The target, a Brachyspira rhamnan synthesis F family protein (possibly one domain of it): MKRLAIFAGYDKDNIIDDYVVYYIKELKKVADIVYVCNCNMLESELDKISSYCIHIINGRHGEYDFGSYKRGFIYVRNNKIIFDYDYLLLCNDSNFGPFIPFENMF

The starting nanobody: QVQLVESGGGLVQAGGSLRLSCAASGATSSIKVTTWFRQAPGKEREFVAAVFGMFGLTTYLPSVKGRFTISRDNAKNTVYLQMSSLKPEDTAVYYCGGDNGLVISLRPDQDYWGQGTQVTVSS

Modelled complex:
Amino acid sequence: MKRLAIFAGYDKDNIIDDYVVYYIKELKKVADIVYVCNCNMLESELDKISSYCIHIINGRHGEYDFGSYKRGFIYVRNNKIIFDYDYLLLCNDSNFGPFIPFENMF
Amino acid sequence: QVQLVESGGGLVQAGGSLRLSCAASGATSSIKVTTWFRQAPGKEREFVAAVFGMFGLTTYLPSVKGRFTISRDNAKNTVYLQMSSLKPEDTAVYYCGGDNGLVISLRPDQDYWGQGTQVTVSS
Repeated sequence: MKRLAIFAGYDKDNIIDDYVVYYIKELKKVADIVYVCNCNMLESELDKISSYCIHIINGRHGEYDFGSYKRGFIYVRNNKIIFDYDYLLLCNDSNFGPFIPFENMF
Repeated sequence: QVQLVESGGGLVQAGGSLRLSCAASGATSSIKVTTWFRQAPGKEREFVAAVFGMFGLTTYLPSVKGRFTISRDNAKNTVYLQMSSLKPEDTAVYYCGGDNGLVISLRPDQDYWGQGTQVTVSS
């Protein structure tokens, strides 16, 4: 089973909270990750998660999580990698939650 | 409870067109992604096209891209597959499946399935 996660990121202060770093670390155990910000995330903050992601799209687009999922989907479709996967997960820091191990969810 | 019912199949000449419908009833708000699969005799079900209702985004099996168009009418809870330039190799039973939107399957293991509609393309 191969899973691709599109993670919608946002922070009003352009940082990646420790909670989000934990979420991404756990998510990487079960999926490849495309992280898409809706903010101008600091490069030093992106470094906290870059080793867990196959691609990062940074920059405010103003369309909330919908816009992030859209941009991540377009990236993987245009780069012809979507069919390398069995499942596509649409994630943010609120859904699927890091309250249980991801490997137990799947 | 969700029911999916496919319709619009039939016999058509090569180069012709058909429009398939996938009508959803019941707790339809639980379906966020609708996917068409097809199964030719002696073959496994294969992905054809999907529409992400919230995004208006679509994806297609490469062999049908440019010939098939998937669309959604939210008011009717119906997803369409417009098939054009049909070829004999498109002959199959076409199934629609539905997913609840957080996990989208590109495999034939959706949460909800219809009964299928036969498409036969004669040469």

The nanobody's CDR2 loop lies against the target's helical Phe66, Tyr69 and Phe73, while CDR3 forms backbone hydrogen bonds with target Asp86, Leu88 and Leu90. Numbering runs sequentially along each chain, not by an antibody scheme.

All structures and outcomes here are computed predictions, not assay results. Each design alters the best design so far and is compared with it.

## Design 1

Before we order T59F with V103H, does the pair hurt binding? Yes, predicted binding suffers greatly. Binder Thr59 originally touches target Phe73, and Val103 sits among target Tyr87, Leu89 and Phe96. Polar histidine may suit that greasy patch poorly, but no reliable pose emerges, and either change could be responsible.

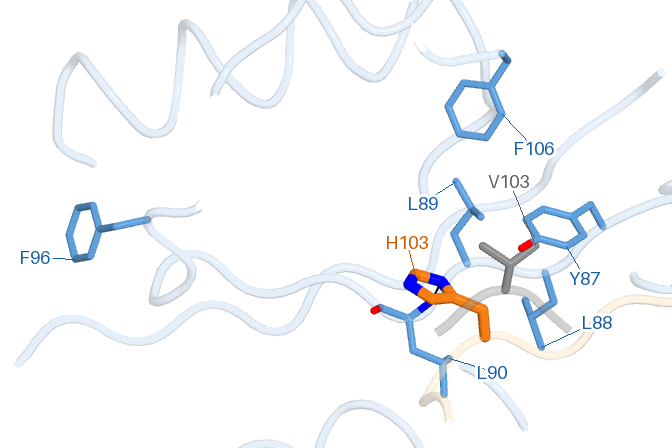
V103H near target Tyr87, Leu89 and Phe96, with the old side chain gray, the new one orange and target residues blue. Each close-up shows one of several predicted models, with close polar atoms joined by dashes; the discussion ignores those that don't recur across predictions.

## Design 2

With L106W, would the complex be more or less stable? About equally stable in the model, so leucine stays. Tryptophan keeps the backbone bond to target Asp86 and the contact with Ile82, adding packing against Phe83 and Asp86 and a hydrogen bond to Ile82's backbone. Extra contacts need not improve a design.

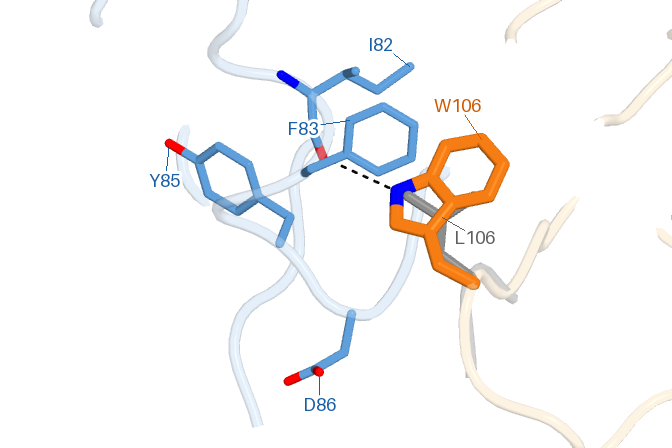
L106W beside target Ile82, Phe83 and Asp86.

## Design 3

Would M54A with P108L mature affinity? No, predicted affinity erodes sharply. Binder Met54 only grazes target Phe66, and Pro108 has no lasting contact, so the contacts cannot explain why the variant lacks a dependable pose.

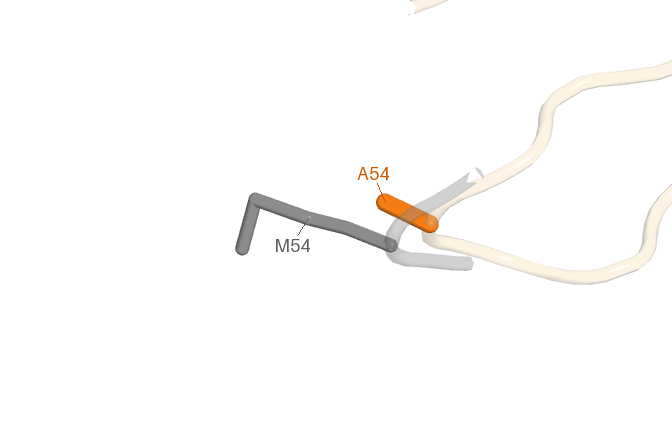
M54A, with no target residue close enough to draw.

## Design 4

Does L102V hurt binding? Yes, binding is expected to suffer. Binder Leu102 bonds to the backbone of target Leu90 and rests against Phe96, whereas the valine variant cannot be placed with confidence. Valine is shorter and branches nearer the backbone, which may spoil the fit.

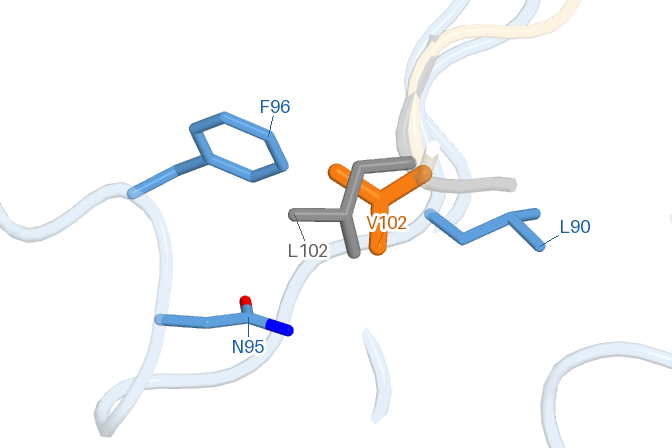
L102V near target Leu90, Asn95 and Phe96.

## Design 5

If T59E and S105W went in, would the complex be more or less stable? Less stable, by prediction. Glu59 trades target Phe73 for Phe83 and a salt bridge with Arg77. Trp105 keeps target Tyr87 and adds Met1, while binder Asp109 loses its hydrogen bond and packing with Tyr87. That loss may outweigh the gains, though neither change is tested alone.

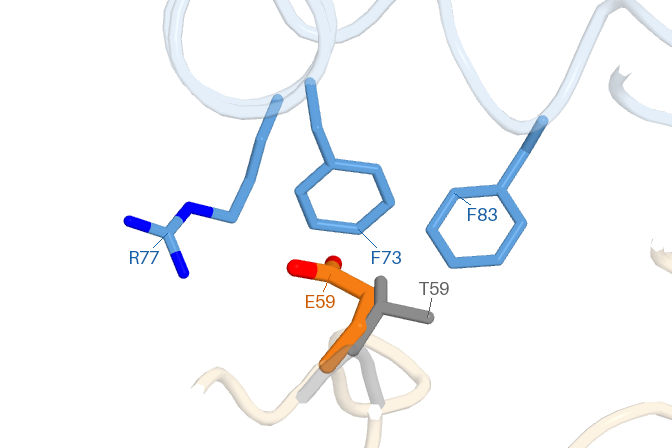
T59E among target Phe73, Arg77 and Phe83.

## Design 6

Would F55S count as affinity-maturing? No, computed affinity falls steeply. Binder Phe55 nestles against target Phe66, Tyr69 and Leu90, and with serine no convincing complex appears. A small polar side chain probably cannot cover this hydrophobic patch.

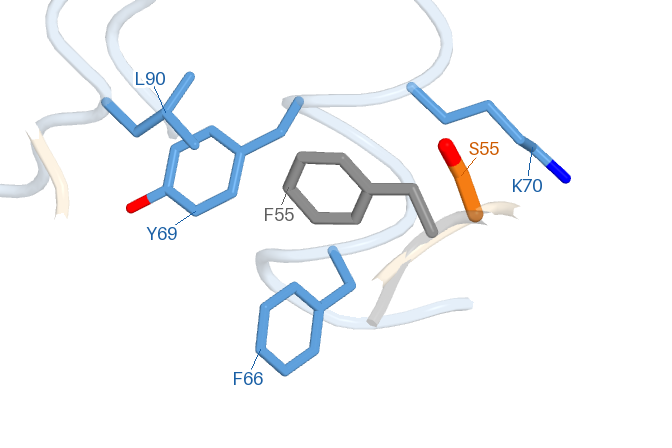
F55S facing target Phe66, Tyr69 and Leu90.

## Design 7

Before L102F and L106E go on the order sheet, do they hurt binding? Yes, severely in the prediction, leaving the pose uncertain. Both leucines bond to the target's backbone, with Leu102 touching target Phe96 and Leu106 touching Ile82. The ring may fit poorly, or the charge may be unwelcome beside Ile82.

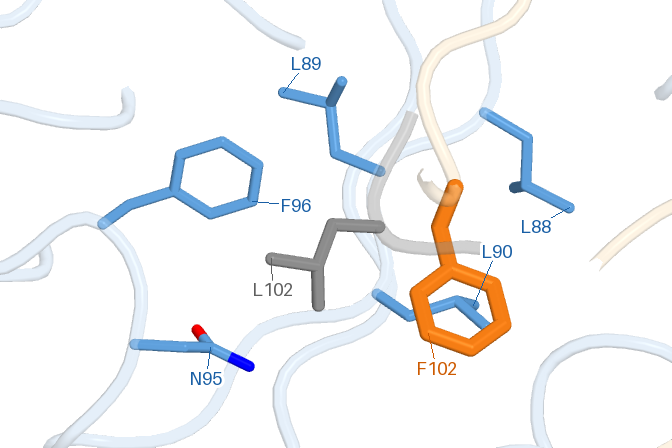
L102F laid onto the earlier design's pose, near target Leu90 and Phe96.

## Design 8

Would I104M make the complex more or less stable? More stable, the model predicts, and the change is carried forward. Isoleucine touches target Leu88 and Leu90. Methionine keeps the packing and backbone bond with Leu88 but exchanges Leu90 for Phe73 and Ile82. Its flexible reach may help in this setting, even as binder Leu102 and Val103 lose target Phe96.

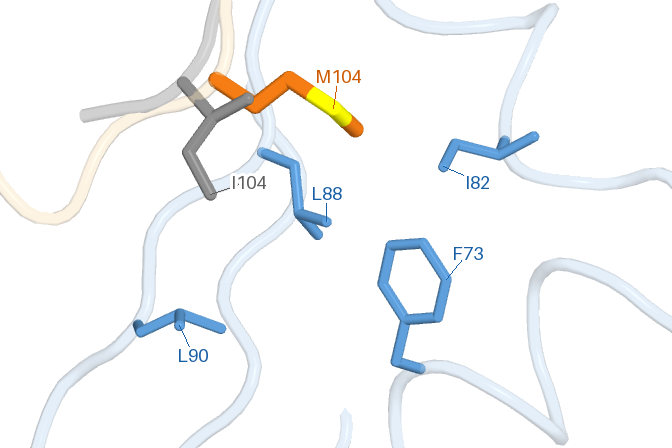
I104M among target Phe73, Ile82, Leu88 and Leu90.

## Design 9

Does L102I mature affinity? No, modelled affinity drops a long way. Binder Leu102 now contributes just its backbone bond to target Leu90, yet its isomer yields no trustworthy pose. As with valine, branching next to the backbone may be the problem.

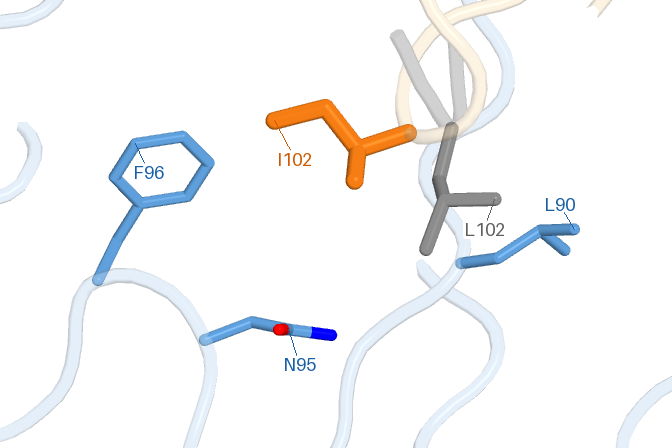
L102I beside target Leu90, Asn95 and Phe96.

## Design 10

Does combining F52E with L102I hurt binding? Yes, predicted binding suffers heavily, and the arrangement is unresolved. Binder Phe52 normally meets target Phe73, Leu88 and Leu90, an unlikely home for a charge. However, L102I is already damaging alone, so glutamate's share is unknown.

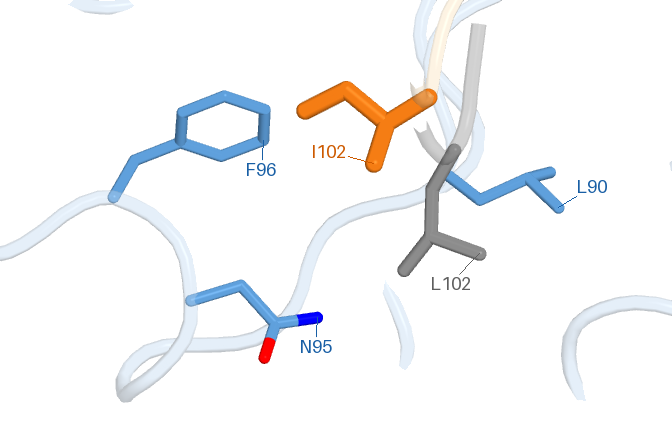
L102I in the paired variant, near target Leu90 and Phe96.

## Design 11

With R107H, is the complex more or less stable? Far less stable, as computed. Binder Arg107 lies against target Met1, Asp86 and Tyr87 and forms a salt bridge with Asp86. Histidine retains only Met1, probably because it is shorter and mostly uncharged. Binder Thr59 also loses target Ile82.

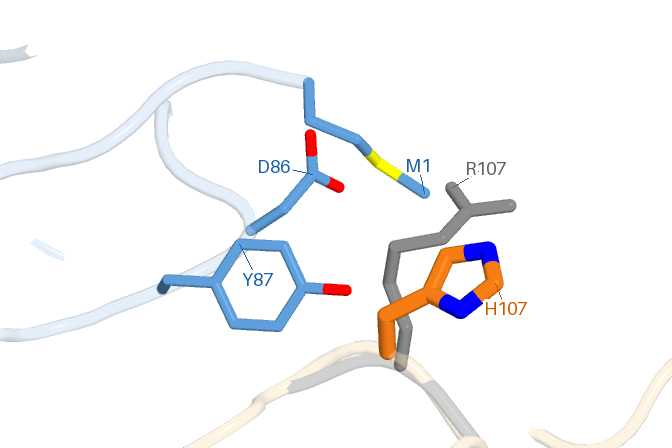
R107H beside target Met1, Asp86 and Tyr87.

## Design 12

Would R107S be an affinity-maturing change? No, it greatly erodes predicted affinity, and no clear pose remains. Serine, like histidine, presumably lacks the length and charge with which arginine engages target Asp86 and Tyr87.

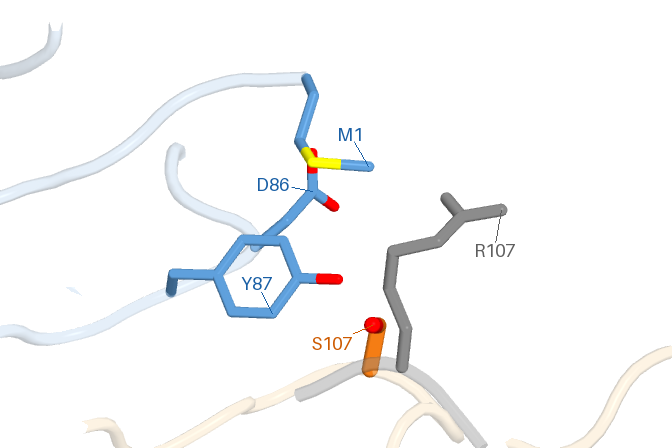
R107S near target Met1, Asp86 and Tyr87.

## Design 13

Before we order F52Y, does it hurt binding? Yes, the expected loss is large. Tyrosine keeps target Leu90 but loses Phe73 and Leu88. It adds only a hydroxyl, suggesting that this hydrophobic spot tolerates polarity poorly, which also fits the design containing F52E.

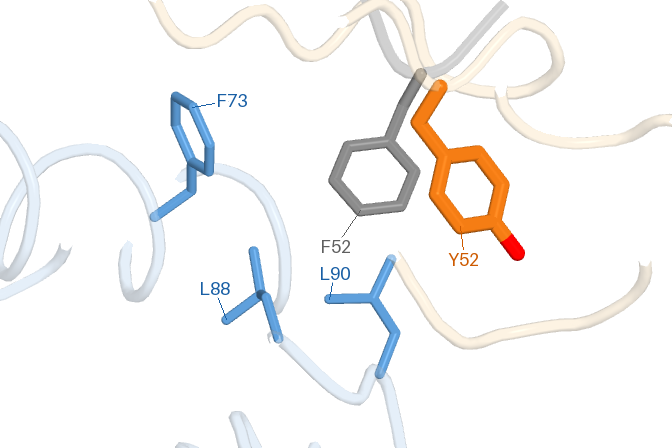
F52Y facing target Phe73, Leu88 and Leu90.

## Design 14

If G53N went in, would the complex be more or less stable? More stable by prediction, so it joins I104M in the best design so far. Neither glycine nor asparagine holds a steady target contact. Nearby, binder Leu57 gains target Tyr69, and Thr59 swaps target Phe73 for Phe83. The benefit may come indirectly, through the shape of CDR2.

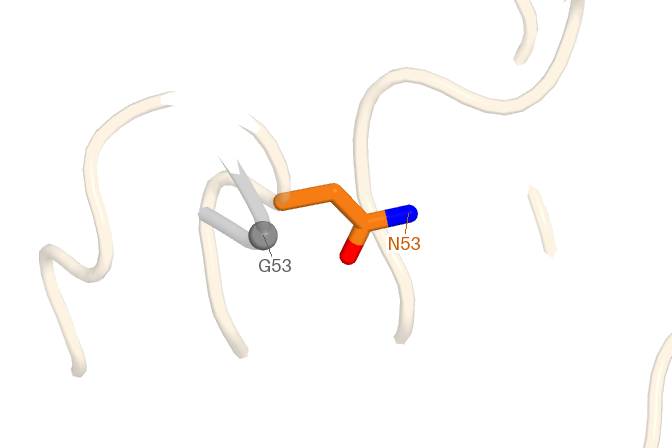
G53N, with no target residue near enough to show.

## Design 15

Would the reversal M104I mature affinity? No, computed affinity stays about flat, and methionine remains. Both residues now show just the backbone bond to target Leu88. Methionine's earlier advantage apparently depends on the surrounding sequence, which now includes Asn53.

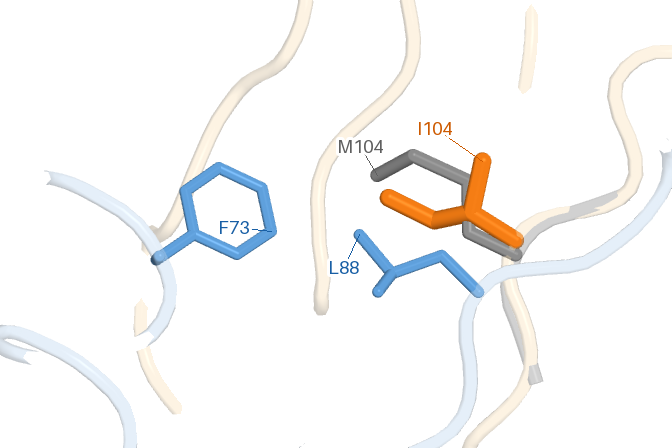
M104I beside target Phe73 and Leu88.

## Design 16

Do T59M and L106Y together hurt binding? Yes, predicted binding is far weaker. Both positions keep target Ile82 and Phe83, while Met59 adds target Phe73 and Arg77, and Tyr106 adds packing against target Asp86. Binder Phe47, however, loses target Phe83. Crowding there is possible, but neither change can be singled out.

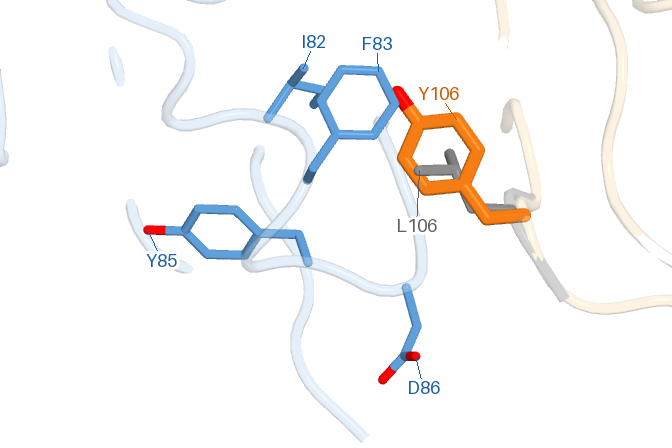
L106Y near target Ile82, Phe83 and Asp86.

## Design 17

With L57M and D99K, would the complex be more or less stable? More stable in the model, and both are kept. Met57 touches target Tyr69, Lys70 and Phe73, as leucine does. Unlike Asp99, which has no lasting contact, Lys99 hydrogen-bonds to the backbone of target Phe106. Binder Val103 also gains that phenylalanine, and Met104 regains packing against target Leu88. The new bond may help, but the credit belongs to the pair.

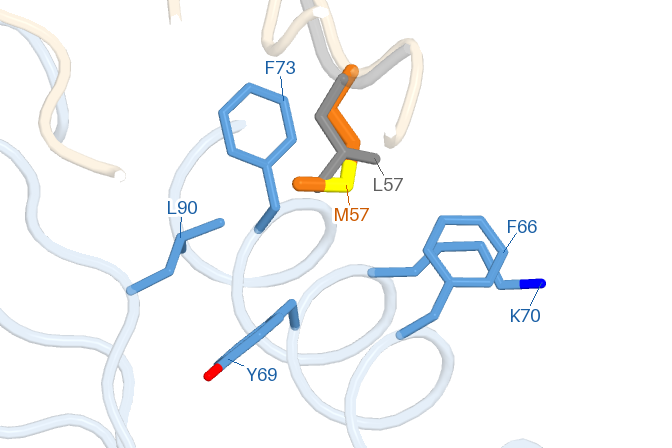
L57M among target Tyr69, Lys70 and Phe73.

## What the target favors

The best design overall carries G53N, L57M, D99K and I104M, and is predicted to bind far better than the start, with a confidently modelled interface.

Its sequence: QVQLVESGGGLVQAGGSLRLSCAASGATSSIKVTTWFRQAPGKEREFVAAVFNMFGMTTYLPSVKGRFTISRDNAKNTVYLQMSSLKPEDTAVYYCGGKNGLVMSLRPDQDYWGQGTQVTVSS

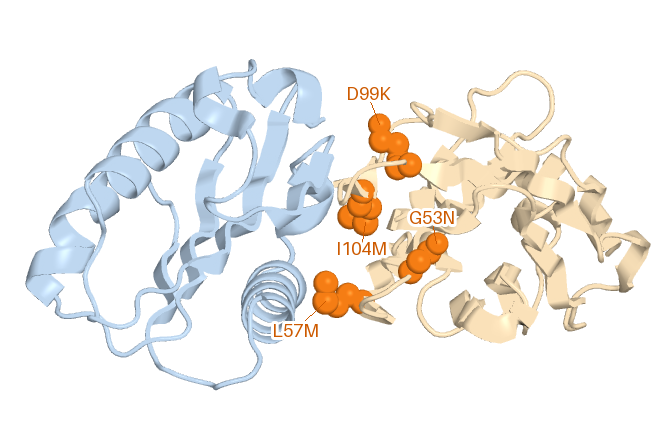
The final complex, with the target pale blue, the binder pale orange and side chains that differ from the start as orange spheres.

The predictions favor a hydrophobic CDR2 face. Binder Phe52 covers target Phe73 and Leu90, and Phe55 covers target Phe66, Tyr69 and Leu90. Asparagine is preferred to glycine at binder position 53, and Met57 is favored together with Lys99.

In CDR3, they favor backbone pairing from binder positions 102, 104 and 106 to target Leu90, Leu88 and Asp86. That means leucine at 102, methionine at 104 (or isoleucine once Asn53 is present), and leucine at 106, where tryptophan does about as well in the starting design. Position 107 prefers arginine, although the final model shows its packing without the salt bridge.

The predictions argue against polar replacements at binder positions 52 and 55, valine or isoleucine at 102, and shorter side chains at 107. Every design with a larger residue at 59 also fares worse, though always alongside another change, so keeping threonine is the cautious choice.